# Changing a nanobody against a DUF1149 family protein

The target is a DUF1149 family protein from Levilactobacillus.

Target sequence: MIKNIVSINLRSVNMDDIQAAFNKYSKENGLGSTPTEIQVKLATSVRGNGVSKKNANRLSFFVNLDMSFGTHNEAEPDDILGTIKTMYEIRVLVDDYSEDLNKKGNIEKLVPHEELLNIVEPYFRELIASLIDRTELSLATIPYHFWENQ

Starting nanobody, numbered sequentially rather than by an antibody scheme: QVQLVESGGGLVQAGDSLRLSCAASGRTFSNQVDGWFRQALGKEREFVAVISKYLGFTYYTDSVKGRFTISRDNAKNTVYLQMNSLKPEDTAVYYCARNNSDTMILSRRISAYDYWGQGTQVTVSS

A model of the two together, with the target as the first chain:
């Protein structure tokens, strides 16, 4: 169980060339075409590490959040227009840590995956909204709002 | 398994507002996506709105944008559709649907949804 969150760090962001993907789509589907239907997919994964041998209650969780934008038609699998790949590091103090868990790679099981996702959620939301606003994925380029906070 | 039960339908006049509820039972997942679809008499079921549990991403079919708002209450495991400025063209049976995929997929396609409610009738008179 997480006792304290020490830090939340954005470790990496990698973003595909969205303009190149739209140009390719336009060539394949007629000059000036944009996708008529955009699907958003989010894939997540979590990995855990111990931070210090002397202070085994300090752990790092690496949370990958990969958001993909694809097209879809009835007859074909989704074509990926682009992906934004992110990785966050959450450094925590925990109560119930065992050195055996660290050695076996079981650290990622100490904290529910959903709890870690919820911790990064506000930061990831802000990042994605900022990136979408600055790219071809903006409201003017994609006919549907992908982002409305409720 | 997941069960979905819609409520809140009824007969209203054009310009009125109505709020639909979709009460869900069963397990929830961070990647789950909830949607509203509708089927008018003699027409095929069509997409209305979708919301993700994670991040609260939403999008709407063009004909309802600005008038309808999808929302969810995670504590109650309930999804809502607030329908404002109703028009006779909004008359339909409204269905809620859920996708519990391993990947969060915001889709307008019926085939992307695993669970469906029985529907609730909304009738808008002129």
């Amino acid at each position: 169980m997480i006792k304290n969150i020490v830090s939340i760090n954005l470790r990496s962001v990698n973003m595909d060339d969205i303009q190149a993907a739209f140009n390719k789509y336009s060539k394949e589907n007629g000059l000036g075409s944009t996708p008529t239907e955009i699907q958003v997919k989010l894939a997540t994964s979590v990995r855990g590490n111990g931070v210090s041998k002397k202070n085994a209650n300090r752990l790092s969780f690496f949370v990958n959040l990969d958001m993909s934008f694809g097209t879809h038609n009835e007859a074909e699998p989704d074509d990926i227009l682009g992906t934004i790949k992110t990785m966050y590091e959450i450094r925590v103090l925990v109560d119930d840590y065992s050195e055996d868990l660290n050695k076996k790679g079981n650290i990622e099981k100490l904290v529910p995956h959903e709890e870690l996702l919820n911790i990064v959620e506000p930061y990831f939301r802000e990042l994605i909204a900022s990136l979408i606003d600055r790219t071809e994925l903006s409201l003017a380029t994609i006919p549907y709002h992908f982002w409305e906070n409720q | 398994q997941v069960q979905l039960v819609e409520s809140g339908g009824g007969l209203v006049q054009a310009g009125d507002s109505l709020r639909l509820s979709c009460a869900a039972s069963g397990r929830t997942f961070s990647n789950q996506v909830d949607g509203w679809f509708r089927q008018a008499l003699g027409k095929e079921r069509e997409f209305v709105a979708v919301i993700s549990k994670y991040l609260g991403f939403t999008y709407y079919t063009d004909s309802v944008k600005g008038r309808f708002t999808i929302s969810r209450d995670n504590a109650k495991n309930t999804v809502y559709l607030q329908m404002n400025s109703l028009k006779p063209e909004d008359t339909a049976v409204y269905y809620c649907a859920r996708n519990n995929s391993d990947t969060m997929i915001l889709s307008r396609r019926i085939s992307a949804y695993d669970y469906w409610g029985q529907g609730t009738q909304v009738t808008v008179s002129s």

All structures and outcomes here are computed predictions, plausible but untested by experiment.

## The CDR2 tip and the CDR3 strand

What happens when Y54F and M104I are made together? The binder's Y54 lies against target L42, L65, L117 and E121 and hydrogen-bonds to the L117 backbone, while its M104 touches target L42 and pairs with it backbone to backbone.

This variant is predicted to bind far worse than the starting design, which remains the template, the design on which changes are built. It has no reliable placement on the target. Losing the tyrosine hydroxyl or adding a branch beside the paired backbone could each be responsible.

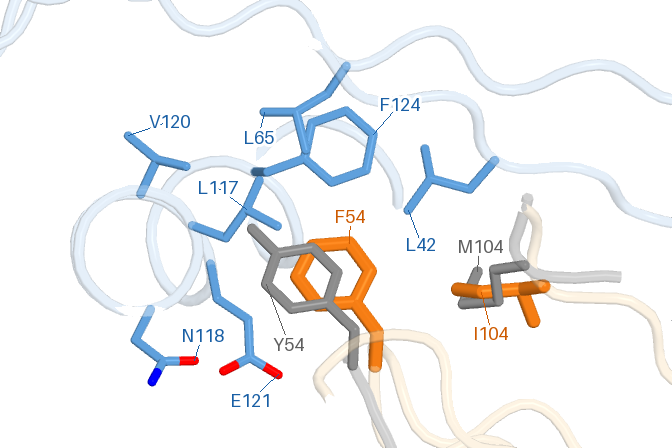
Y54F and M104I near target L42, L117 and E121, with old side chains gray, new ones orange and target residues blue. These views use one predicted model apiece and draw its polar contacts as dashes; a bond that most other predictions lack is treated as absent in the text.

How does Y54K fare alongside R109M, which replaces a CDR3 arginine that touches and hydrogen-bonds to target H72?

It comes out far behind in the prediction, with no clear binding mode. Lysine would bring a charge among the target's leucines, and methionine cannot reproduce arginine's hydrogen bonding, but the two effects cannot be separated.

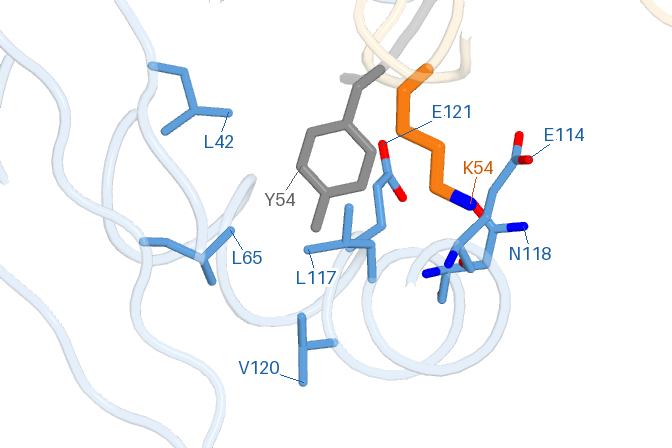
Y54K laid onto the template's pose, near target L42, L65, L117 and E121.

What about L106V, at a CDR3 residue that rests on target V40 and shares a backbone hydrogen bond with it?

The variant is predicted to bind better and becomes the template. V106 keeps the hydrogen bond but gives up the packing, and the binder's R109 gains a salt bridge to target E37. Valine favors an extended backbone, so it may steady the pairing with this target strand.

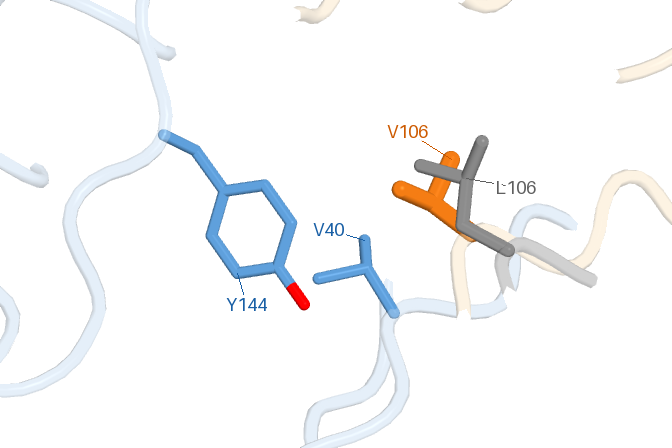
L106V beside target V40 and Y144.

What does T103S do, where the binder's threonine lies against target K41 and L42?

Predicted binding is far worse, and the nanobody's position becomes uncertain. Serine keeps the hydroxyl but lacks the methyl group, which suggests that threonine's branched shape helps with packing or with holding CDR3 extended.

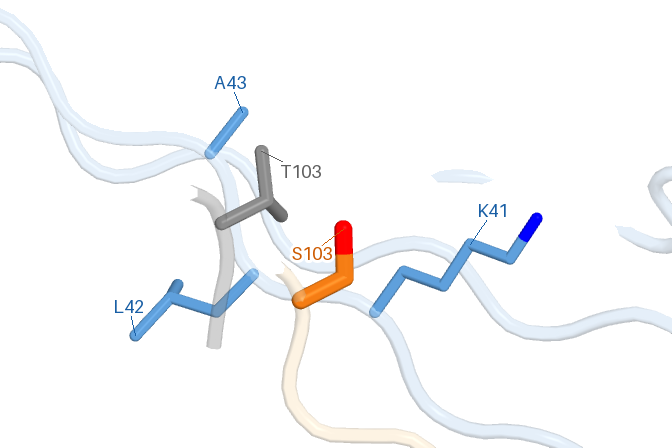
T103S next to target K41, L42 and A43.

## The CDR2 flanks and CDR1

How do S52L and Y59S work as a pair? The binder's S52 only grazes target Q150, and its Y59 leans on target P143.

The pair falls far behind the template in the prediction and yields no dependable complex. Serine at 59 would remove a ring from against proline, a common favorable pairing, though leucine at 52 might also crowd the loop.

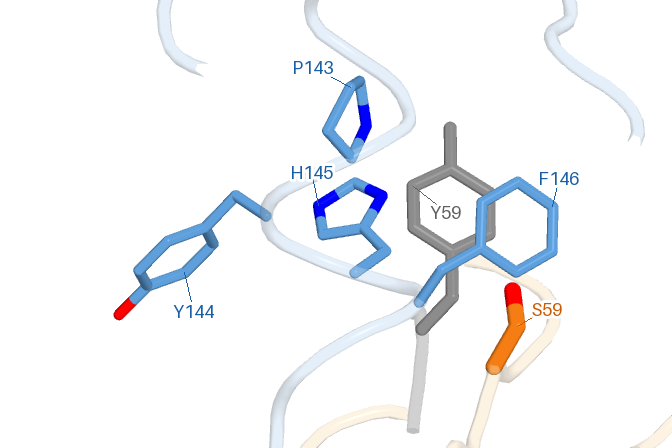
Y59S with target P143, Y144, H145 and F146.

Does anything shift with S30A, in CDR1, where the serine makes only glancing contact with target E114 and L117?

Predicted binding is about the same, so the template keeps its serine. A30 settles against target E114, while the binder's R108 loses contact with target E37. The serine hydroxyl seems to contribute little.

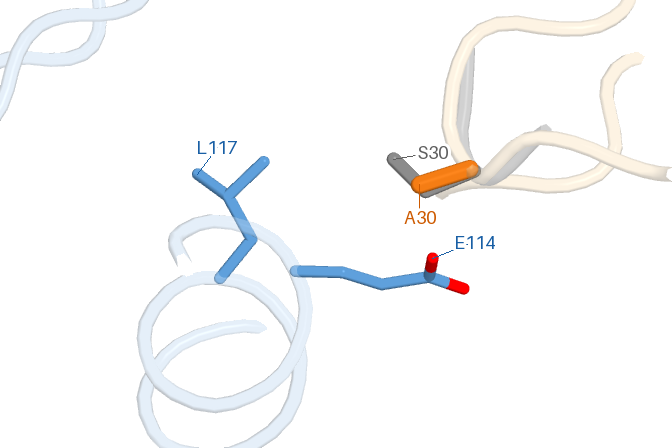
S30A beside target E114 and L117.

What if Y59P alone replaces the binder's ring that rests on target P143?

This variant is predicted to bind far worse, and no trustworthy arrangement emerges. Proline removes both the aromatic surface and a backbone NH, so it may cost the contact and distort the nanobody's own strand as well.

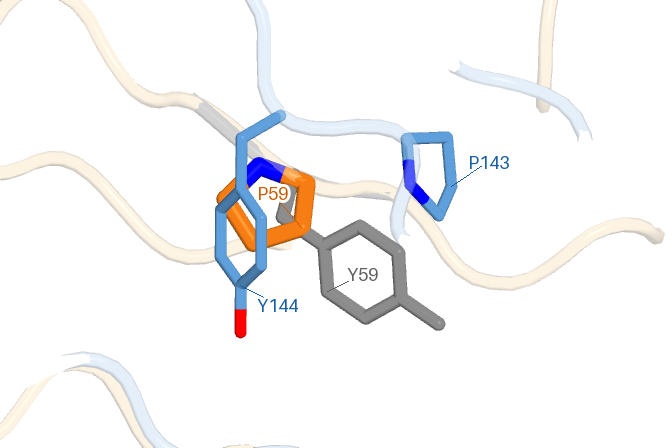
Y59P superimposed on the template's pose, near target P143 and Y144.

## Along CDR3 and through CDR2

What comes of I105T, at a CDR3 isoleucine that lies along target K41?

The prediction puts it far behind, without a settled position on the target. Threonine retains the branched shape but is smaller and polar, so the likely loss is hydrophobic contact with the lysine's carbon chain.

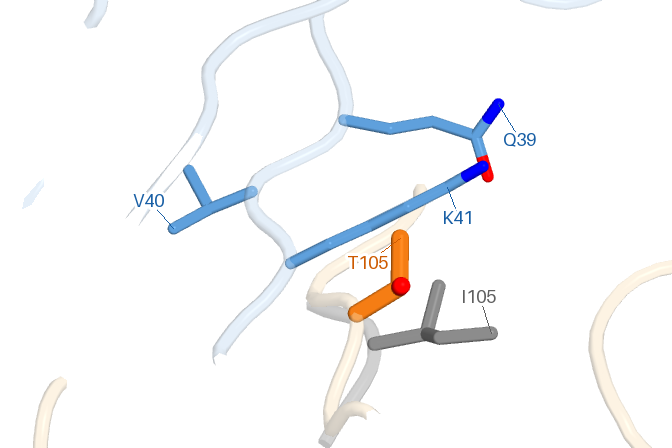
I105T laid onto the template's pose, beside target Q39, V40 and K41.

How does the binder respond to L55F with S107L? Its L55 nestles against E121, F124 and R125 on a target helix, with a hydrogen bond from its backbone to E121. Its S107 touches and hydrogen-bonds to target Q39.

It is predicted to bind far worse and cannot be placed with confidence. Phenylalanine may be too bulky against the helix, and leucine at 107 has no hydroxyl to offer Q39. Either change could account for the result.

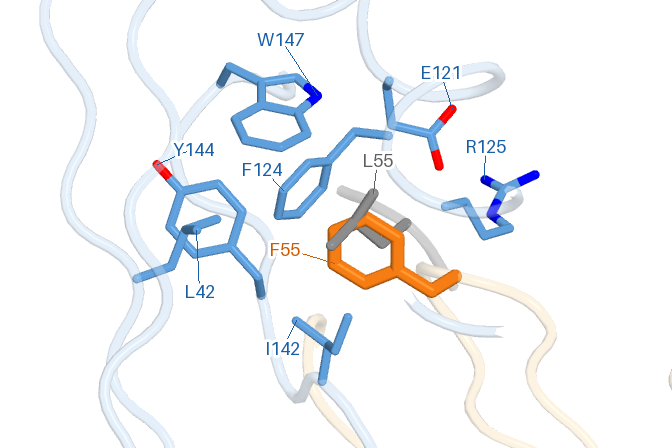
L55F among target L42, E121, F124 and R125.

What follows from G56D, where the binder's glycine just brushes target H145, F146, W147 and Q150?

The variant comes out far behind in the prediction, with its binding mode unresolved. Such light contacts explain little. Glycine may permit a turn that aspartate strains, or there may be no room for a charged side chain.

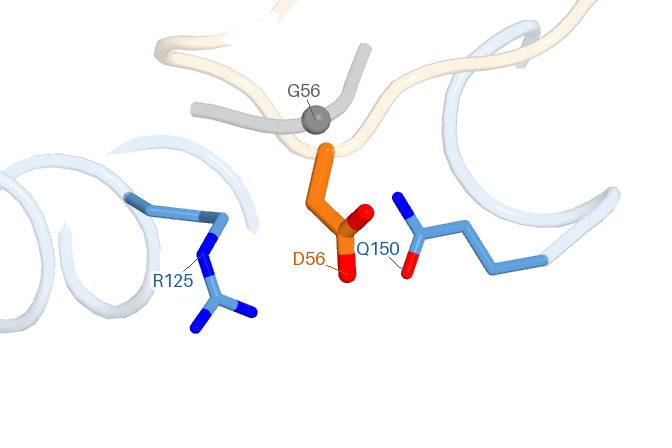
G56D with target R125 and Q150.

And F57D together with T58Y? The binder's F57 sits against target V40, M67 and F146, while its T58 scarcely reaches target P143 and H145.

Far worse binding is predicted, with no convincing complex. A carboxylate would be costly to bury in that hydrophobic patch, although the larger residue at 58 may contribute too.

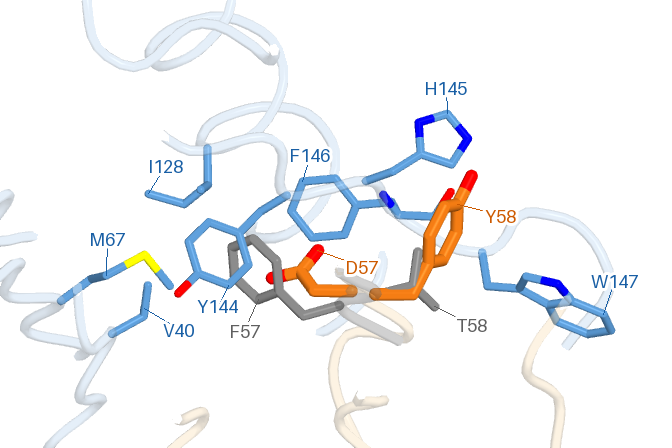
F57D and T58Y overlaid on the template's pose, near target V40, M67, H145 and F146.

What does Y59W make of the spot where the binder's tyrosine meets target P143?

It comes out ahead in the prediction and joins V106 in the template. W59 keeps the contact with P143 and also reaches target I38, though the binder's R108 no longer touches target E37. The broader ring probably bridges the two nonpolar residues, which fits the poor showing of the serine and proline variants.

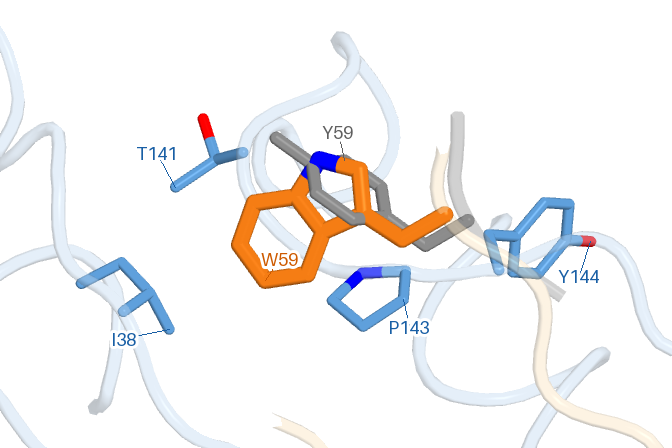
Y59W near target I38, P143 and Y144.

## Around the target's helical face

Does L55I matter, given that the binder's leucine fits against target E121, F124 and R125 and bonds to E121 through its backbone?

The variant is predicted to bind far worse than the new template, and its placement is unreliable. Isoleucine matches leucine in size and is similarly hydrophobic, so shape is the likely issue: branching nearer the backbone may spoil the fit or the loop's turn.

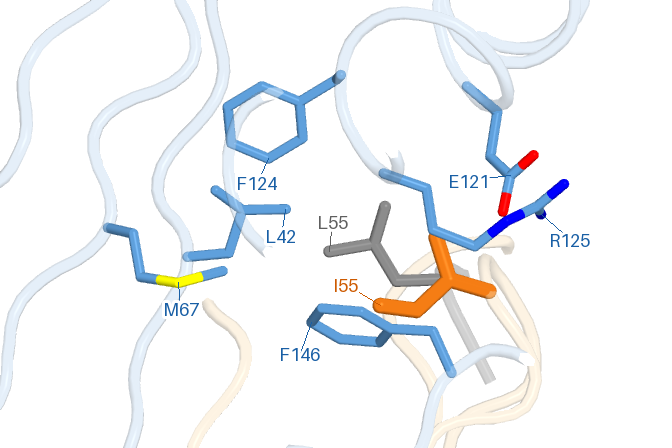
L55I laid onto the template's pose, against target E121, F124 and R125.

What is the effect of Y54A plus T103N? The binder's Y54 still contacts target L42, L65, L117 and E121 and bonds to the L117 backbone, while its T103 now rests on target A43.

The combination lands far behind in the prediction, leaving no dependable contacts to inspect. Alanine removes both ring and hydroxyl, and asparagine, like serine, lacks threonine's branch next to the backbone. Both losses may count.

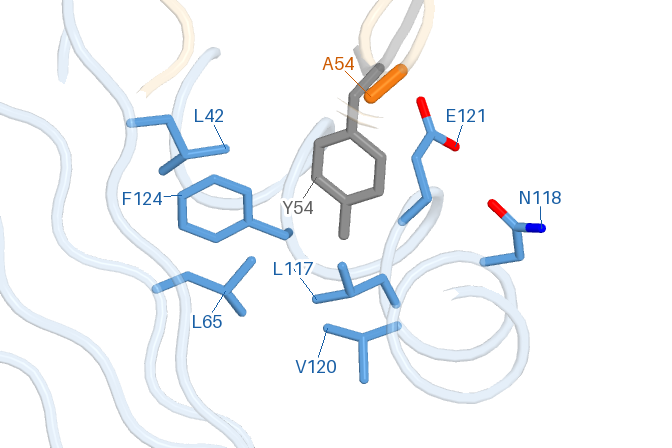
Y54A superimposed on the template's pose, among target L42, L65, L117 and E121.

How does F57V fare, when the binder's phenylalanine touches target V40, M67, P143 and F146?

Its predicted binding is far worse, and it finds no well-defined seat. Valine is nonpolar but short, which suggests that this patch needs the reach and flat face of a ring as well as hydrophobicity.

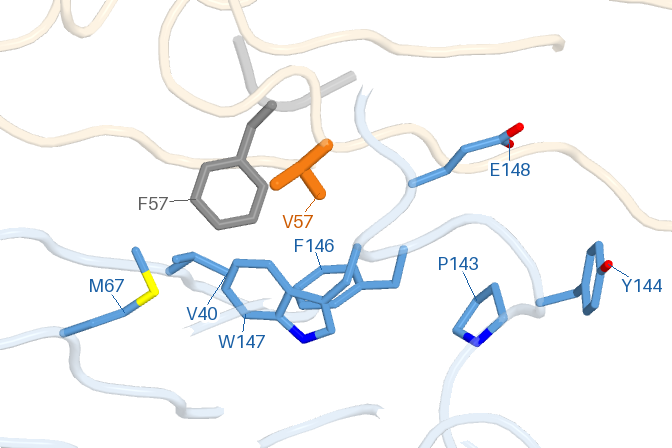
F57V with target V40, M67, P143 and F146.

What about L55K, at the binder's leucine lying against target E121, F124 and R125?

This variant trails far behind in the prediction, with no credible docking. Lysine could in principle pair with E121, but it would also lie near positive R125 and nonpolar F124. Together with the phenylalanine and isoleucine variants, it points to a site suited to leucine's particular shape.

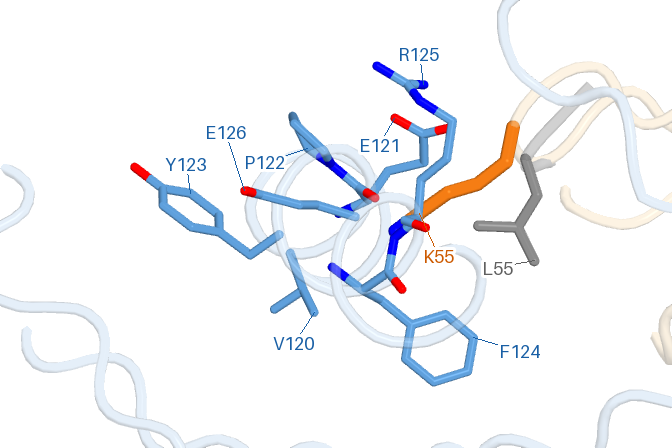
L55K overlaid on the template's pose, beside target E121, F124 and R125.

What happens when S30A is combined with N31L? In this template the binder's S30 touches target E114 and hydrogen-bonds to it through its own backbone, while its N31 has no lasting contact with the target.

The pair is predicted to bind better, and both changes are kept. A30 preserves the interactions with E114, and L31 now meets target L117, although the binder's T58 loses a hydrogen bond to the target's H145 backbone. Since S30A alone makes little difference on an earlier template, the gain probably comes from the new leucine-to-leucine contact.

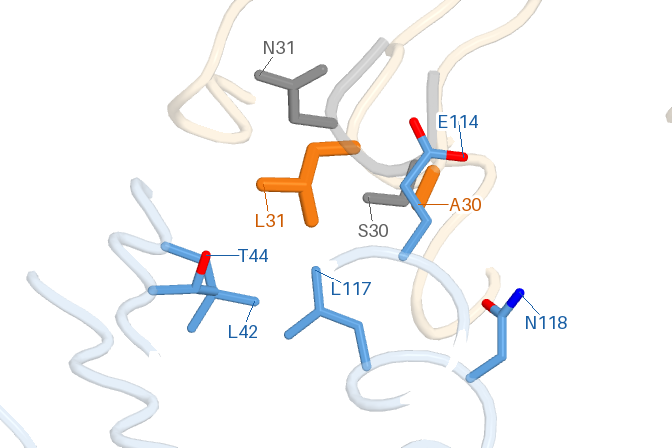
S30A and N31L near target E114, L117 and N118.

## The whole interface

The best design carries S30A, N31L, Y59W and L106V. It is predicted to bind far better than the starting nanobody, with a confidently modelled interface.

Its sequence is: QVQLVESGGGLVQAGDSLRLSCAASGRTFALQVDGWFRQALGKEREFVAVISKYLGFTWYTDSVKGRFTISRDNAKNTVYLQMNSLKPEDTAVYYCARNNSDTMIVSRRISAYDYWGQGTQVTVSS

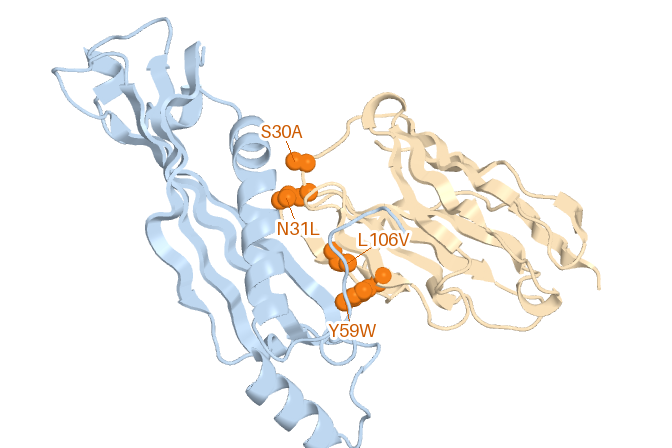
The final complex, with the target pale blue, the binder pale orange and the side chains from S30A, N31L, Y59W and L106V as orange spheres.

Against the target's helical face, the predictions favor closely fitted, largely hydrophobic side chains. The binder's L31 covers target L117, and its L55 meets target E121, F124 and R125. Its Y54 offers a ring to target L42 and L117 and a hydroxyl to the L117 backbone, though no variant tests that tyrosine alone. Further along CDR2, large aromatics are favored: F57 against target V40 and F146, and W59 against target I38, Q39, V40 and P143.

In CDR3, the predictions favor an extended segment whose backbone pairs with target L42 and V40 through binder positions 104 and 106. Branched side chains suit it, with threonine at 103, valine at 106, and nonpolar isoleucine at 105 against target K41.

The changes to avoid, by these predictions, are shrinking the aromatics, putting charges into binder positions 54 to 57, and making 105 polar. Even L55I and T103S come out far behind, so chemical similarity is no guarantee of fit. The favored changes keep the backbone pairing intact or extend nonpolar contact while leaving the CDR2 tip as it is.